Mutations in a minibinder against snaclec rhodocetin subunit gamma

The target was snaclec rhodocetin subunit gamma, with the sequence: FNCLPGWSAYDQHCYQAFNEPKTWDEAERFCTEQAKRGHLVSIGSDGEADFVAQLVTNNIKRPELYVWIGLRDRRKEQQCSSEWSMSASIIYVNWNTGESQMCQGLARWTGFRKWDYSDCQAKNPFVCKFPSEC

The starting design was a 79-residue minibinder: GNYAPLTNEQEKAISKAYKKYGLKLAEVEDDMITVEAEKTKEGKKQERKFKRELRKKFPNVDFKRDKDGNLDVRFKKQQ

This is the structural model for those sequences.
């Protein structure tokens, strides 16, 4: 299996970080346009979190405070669930302590390993993920 | 003055505070975060609360205005 040039492989998925800041919705749409079943990145394990953190550190050229991931959540008790844009089950959570917000990004002060909220309308760099084909 | 790169603790505190007081992130550099307050009486009030909270946490915090009237947040090097 191989990812297209510019995309990095991990555990049968392809990932790319994009520097052009976009709102969460713009970034999600962009990811869906890059590949079949492409989305903003979902993160389901510590190993995947470490891989994505390294990808961001190596490829995001400006020191940005947040990098979008594919987690969109309702505040407090409103909808009571977080849902990855890839429709994957929420099995792994890696909140930077505190309440979740509508849109989540990787926080720079965690080495981009832990998530924190940011206004969905803020423009941030982001990571796309799609499954590699066998 | 003589400013240090932001520590993780400082970045976290600035990030929580600017969201708490409804300010917007304007610019980020290794040694500086710039925030923008709404140009209204309420925005100025929230900016003062932001500054007060950070001064309480970090005695070495330094605030300066940039050309656009936004607030630059830096930290002086400590002995």
């Amino acid at each position: 299996f191989n990812c297209l040039p510019g995309w990095s492989a991990y555990d049968q998925h392809c990932y790319q970080a994009f520097n052009e800041p976009k709102t969460w919705d713009e970034a999600e749409r962009f990811c869906t346009e890059q590949a079949k079943r492409g989305h903003l990145v979902s993160i389901g394990s510590d190993g995947e979190a470490d891989f994505v953190a390294q990808l961001v550190t190596n490829n995001i050229k400006r020191p940005e405070l947040y990098v979008w991931i594919g987690l969109r959540d309702r505040r407090k008790e409103q909808q009571c669930s977080s849902e990855w844009s890839m429709s994957a089950s929420i099995i792994y959570v890696n909140w930077n302590t505190g309440e979740s917000q509508m849109c989540q990004g990787l926080a720079r002060w965690t080495g981009f390993r832990k998530w924190d909220y940011s206004d969905c309308q803020a423009k941030n760099p982001f990571v796309c993920k799609f499954p590699s084909e066998c | 003055g003589n400013y240090a790169p932001l520590t993780n603790e400082q970045e976290k505190a600035i990030s929580k505070a600017y969201k708490k007081y409804g300010l917007k992130l304007a610019e980020v550099e290794d040694d500086m975060i710039t925030v923008e307050a709404e140009k209204t009486k309420e925005g100025k009030k929230q900016e003062r609360k932001f500054k007060r909270e950070l001064r309480k946490k970090f005695p070495n915090v330094d605030f300066k205005r940039d050309k656009d009237g936004n607030l630059d947040v830096r930290f002086k090097k400590q002995q």

All structures and binding outcomes reported here came from computation rather than experiment.

With the binder mutation N8->D in place, predicted binding was about the same as for the starting design, which served as the initial baseline. In the binder's first helix, N8 had rested against target W109 and hydrogen-bonded to its backbone. The similarly sized aspartate kept the packing but lost the hydrogen bond. Elsewhere, binder E11 gained a salt bridge to target R62 and binder V28 met target E64, which may have offset that loss. N8 was retained.

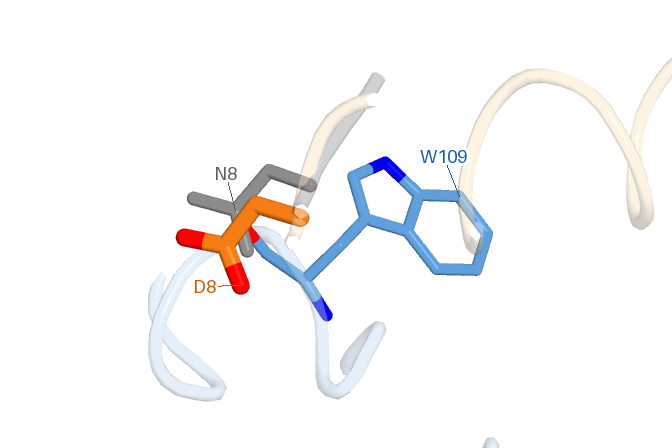
Binder N8->D beside target W109, with the old side chain in gray, the new one in orange and the target in blue. In every panel, a dashed line is a polar contact in that particular model; the discussion ignores those that don't recur across predictions.

Versus the baseline, the N8->W candidate was predicted to be the weaker binder. It could not be placed reliably on the target, so its contacts were unknown. Since aspartate had been tolerated, a plausible inference was that tryptophan was too bulky for the space beside target W109. The mutation was dropped.

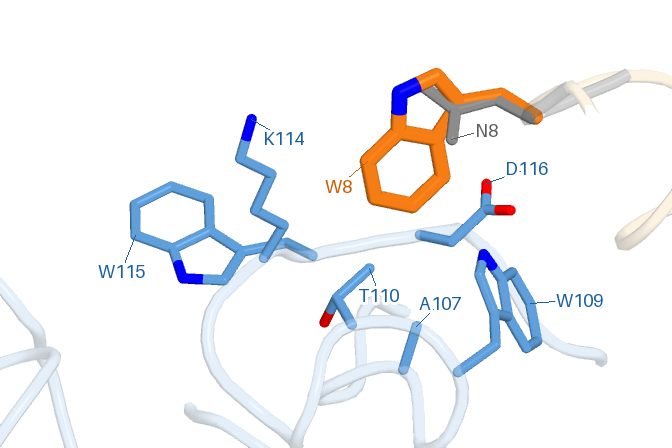
Binder N8->W, with the old binder laid onto the new pose, shown with target residues including W109, T110 and W115.

The modelled outcome of E29->W for engagement of the target was essentially no change. E29, on the binder's first strand, had only grazed target P63 and R108, so there may have been little to lose by replacing it. The new complex was too uncertain to show what the tryptophan did, and the baseline stood.

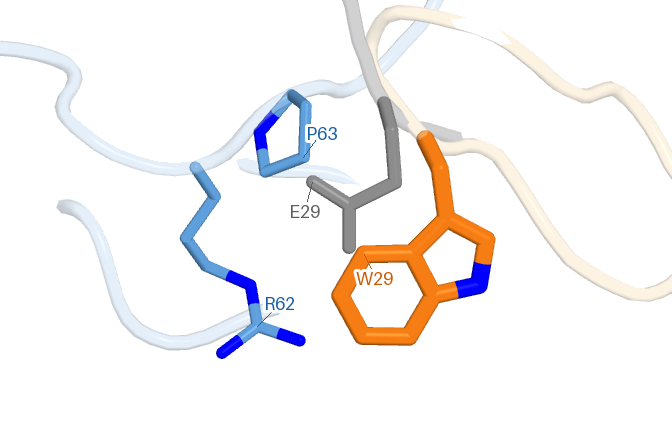
Binder E29->W with target R62 and P63.

For K12->L, predicted affinity showed no real departure from the baseline. K12, in the binder's first helix, had lain against target W109. A hydrophobic leucine can suit an aromatic neighbour, but it brought no evident benefit here, and the binding geometry was too doubtful to explain why. The mutation was not kept.

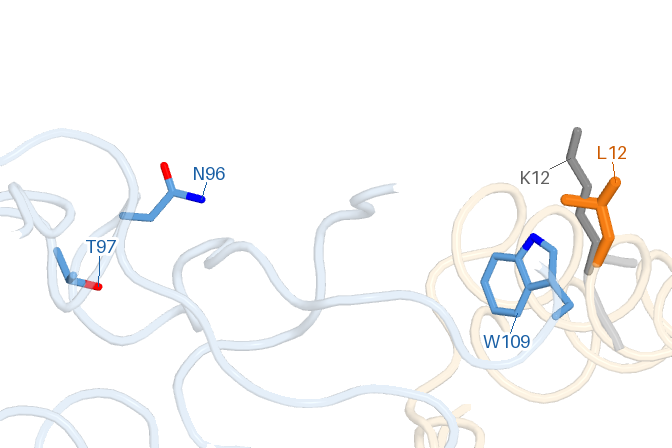
Binder K12->L with target N96, T97 and W109.

With Y18->I in place, computed binding was weaker than for the baseline. Binder Y18, also in the first helix, had made only marginal contact with target Y66, and the candidate had no dependable position on the target. So light a contact did not readily explain the loss, although the shorter, branched isoleucine lacks both the ring and the hydroxyl of tyrosine. Y18 stayed.

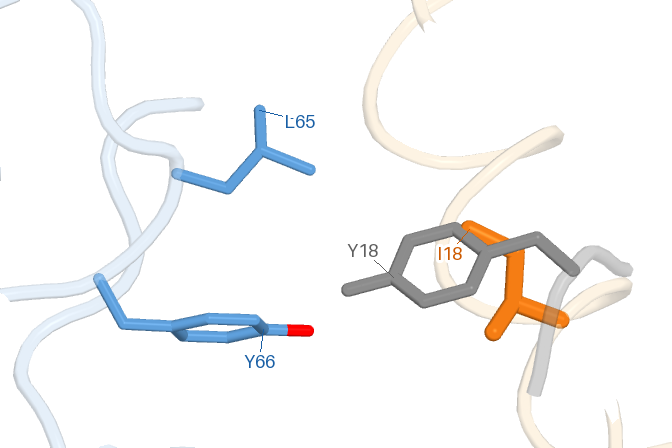
Binder Y18->I with target L65 and Y66.

Relative to the baseline, the E11->D candidate was expected to bind more weakly. From the first helix, binder E11 had contacted target L65 and W109 while forming a salt bridge with target R108. Aspartate carries the same charge on a side chain one methylene shorter, so the decline suggested that reach or packing surface mattered here. The candidate's placement was too uncertain to confirm this, and it was set aside.

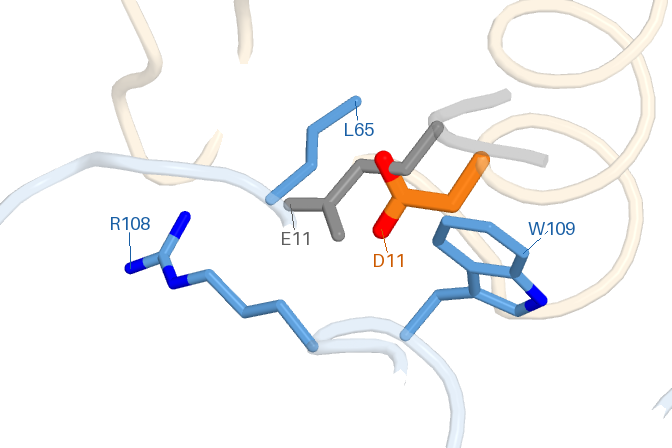
Binder E11->D with target L65, R108 and W109.

The predicted effect of V28->T on engagement of the target was a slight improvement. V28, on the binder's first strand, had sat against target L65. Threonine has nearly the same shape, with a hydroxyl in place of one methyl group, and it preserved that contact while adding a hydrogen bond to the backbone of target P63. The new bond may have supplied the small gain. This candidate became the baseline.

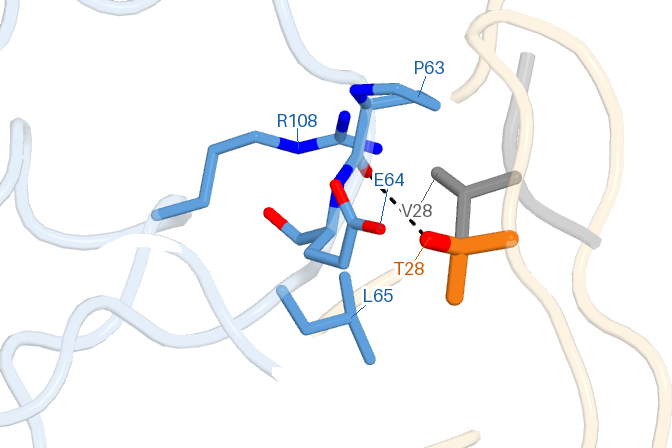
Binder V28->T with target P63, E64, L65 and R108.

For K12->E, computed affinity improved over the baseline. Binder residue 12 lay against target W109 both before and after, so the contacts alone did not account for the result. Removing the positive charge with leucine had earlier made little difference, which hinted that the negative charge itself helped, perhaps through longer-range attraction to target R108. No salt bridge from E12 appeared, however. The mutation was carried forward with V28->T.

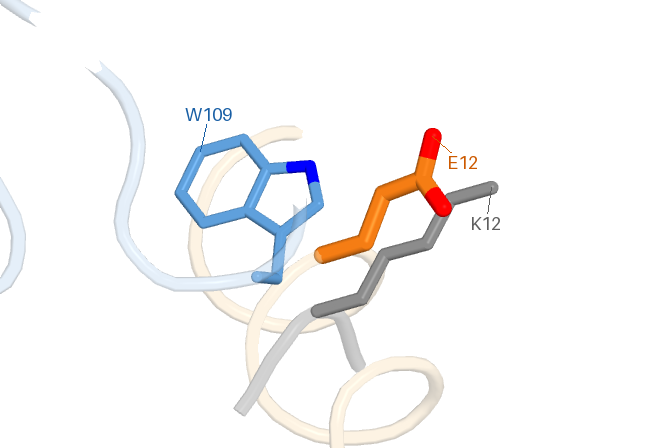
Binder K12->E with target W109.

With E11->M in place, predicted binding was far stronger than for the baseline. Binder residue 11 gave up its salt bridge to target R108, and the methionine instead nestled against target L65, R108 and W109. A long, flexible, nonpolar side chain plausibly suited a surface formed by a leucine, a tryptophan ring and the aliphatic stem of an arginine, and it would avoid the cost of partly burying a charge.

Other contacts shifted as well and may have contributed. Binder Y18 gained a hydrogen bond to target Y66, while binder T28 exchanged its hydrogen bond to the target P63 backbone for packing against P63 and E64. The baseline now carried E11->M, K12->E and V28->T.

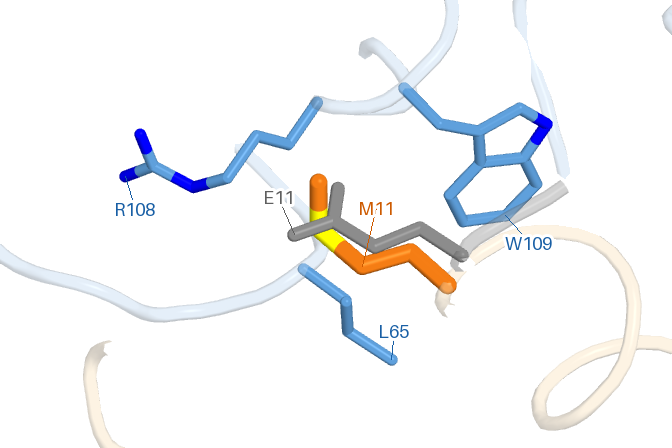
Binder E11->M with target L65, R108 and W109.

Versus this baseline, the A26->V candidate was predicted to bind about equally well. Position 26, on the binder's first strand, had no persistent contact with the target as either alanine or valine, so the added hydrophobic bulk apparently found no partner. Alanine was retained.

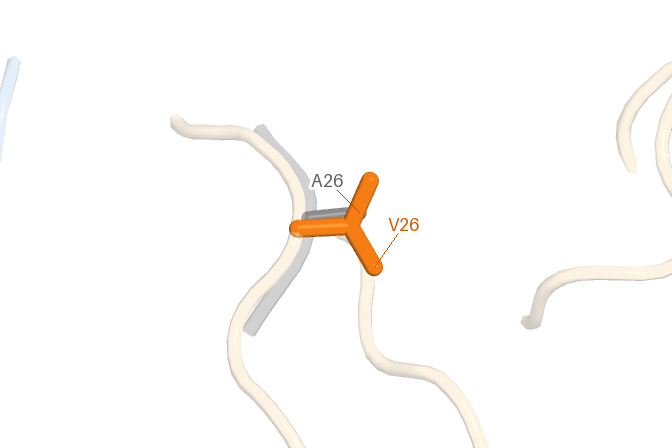
Binder A26->V, with no target residue close enough to be drawn.

The modelled outcome of E29->D was no appreciable change in engagement. Both acidic side chains only brushed target P63. Elsewhere, binder K24 gained a hydrogen bond to target S100, and binder T28 recovered its hydrogen bond to the target P63 backbone while losing its packing against P63 and E64. These exchanges seemed to balance out, and the mutation was not adopted.

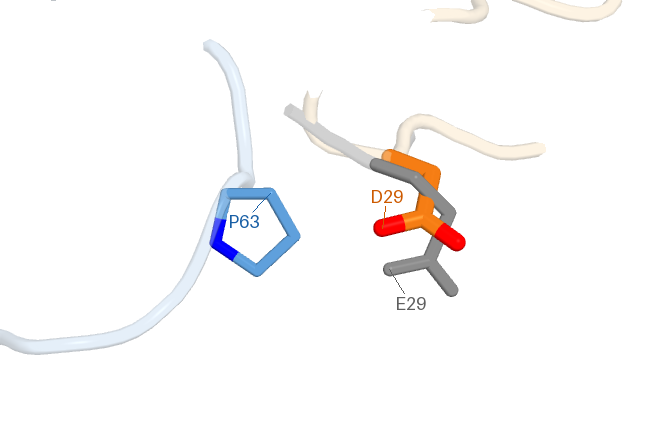
Binder E29->D with target P63.

For the reversion T28->V, predicted affinity stayed close to the baseline. Valine and threonine both fitted against target P63, E64 and L65. The hydrogen bond that had accompanied threonine's earlier slight advantage was already absent from the baseline, so their shared small, branched shape was probably what counted in this setting. T28 remained.

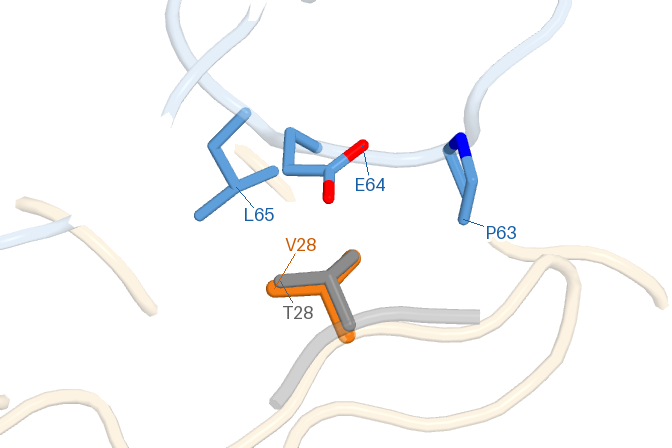
Binder T28->V with target P63, E64 and L65.

With D62->E in place, expected binding was about the same as for the baseline. On the binder's third strand, neither residue made lasting contact with the target, and lengthening the side chain at constant charge presumably left the interface undisturbed. The baseline was unchanged.

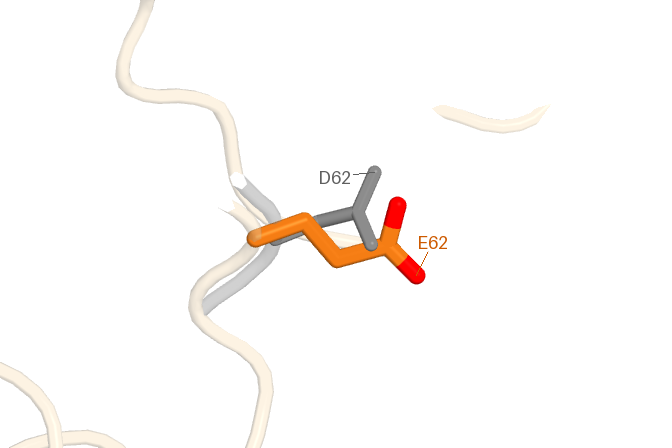
Binder D62->E, with no target residue within drawing range.

Compared with the baseline, the M11->L candidate was modelled as the weaker binder. Leucine still met target L65 and W109 but no longer reached R108, and binder T28 lost its contact with target L65. Binder N8 gained a hydrogen bond to the target W109 backbone, binder S15 gained one to target Y66, and binder K19 came against target W95, yet these did not compensate. Hydrophobicity alone therefore seemed insufficient at position 11. As with E11->D, a shorter side chain fared worse than a longer one of similar chemistry, and M11 was kept.

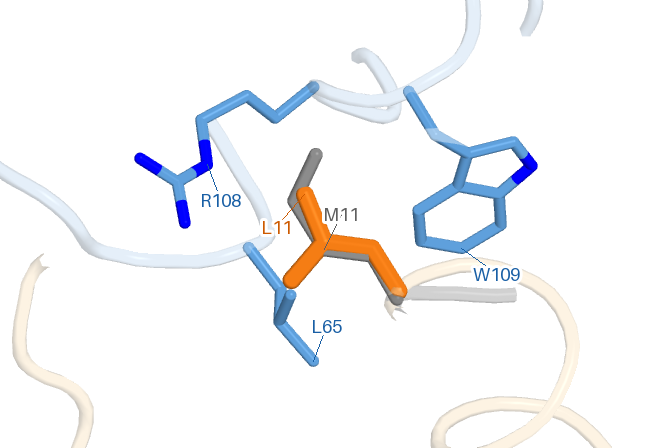
Binder M11->L with target L65, R108 and W109.

The predicted outcome of T28->W for engagement of the target was a large loss. Binder T28 had lain along the target loop containing P63, E64 and L65, whereas the tryptophan candidate yielded no trustworthy arrangement of the complex. Given that both threonine and valine were accommodated, the large ring probably could not fit against this loop. The mutation was discarded.

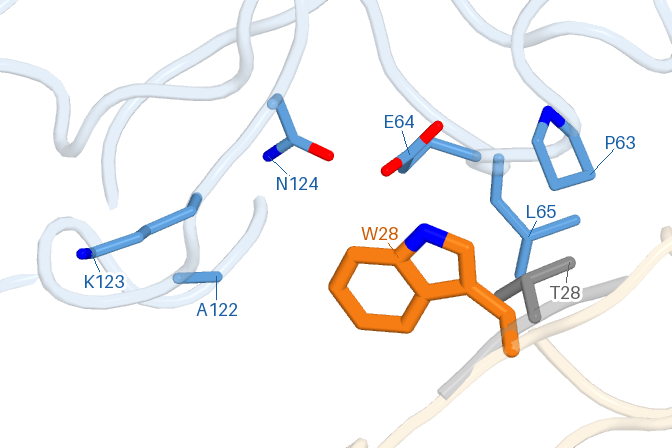
Binder T28->W with target P63, E64, L65, A122, K123 and N124.

The best design overall combined E11->M, K12->E and V28->T. It was predicted to bind far better than the starting design, and its interface was modelled with moderate confidence.

Its sequence was: GNYAPLTNEQMEAISKAYKKYGLKLAETEDDMITVEAEKTKEGKKQERKFKRELRKKFPNVDFKRDKDGNLDVRFKKQQ

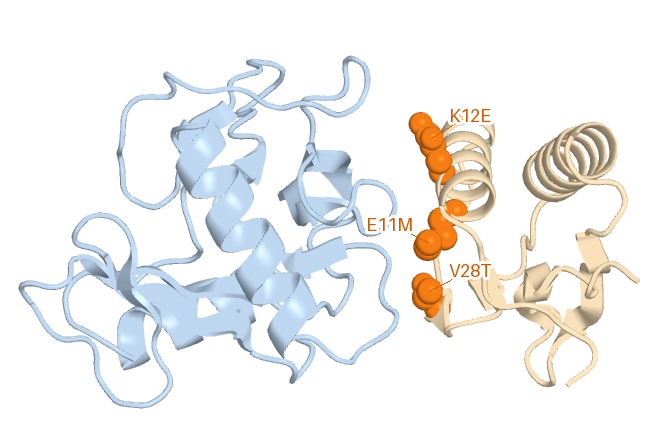
The whole final complex, with the target in pale blue, the binder in pale orange and the side chains that differ from the start as orange spheres.

Taken together, the predictions favored a binder that covered the target's loop residues L65, R108 and W109. Binder position 11 gave the largest gain and did best with long, flexible, nonpolar methionine. Glutamate was preferred at binder position 12, which joined binder N8 and S15 around target W109. Binder position 28 suited a small branched residue, threonine or valine, against target P63, E64 and L65. Tyrosine was favored over isoleucine at binder position 18 and hydrogen-bonded to target Y66 in the final model.

The remaining contacts came from positions that were never varied, so their preferences were untested. Hydrophobic binder L25 and I33 lay against target L65. Binder K19 formed a salt bridge with target D116, hydrogen-bonded to target Y66 and the Y117 backbone, and rested against Y117, while binder K24 paired with target D119. The predictions argued against tryptophan at binder position 8 and especially at 28, and against shorter side chains at 11, and they showed no benefit from the mutations tried at the peripheral or noncontacting positions 26, 29 and 62.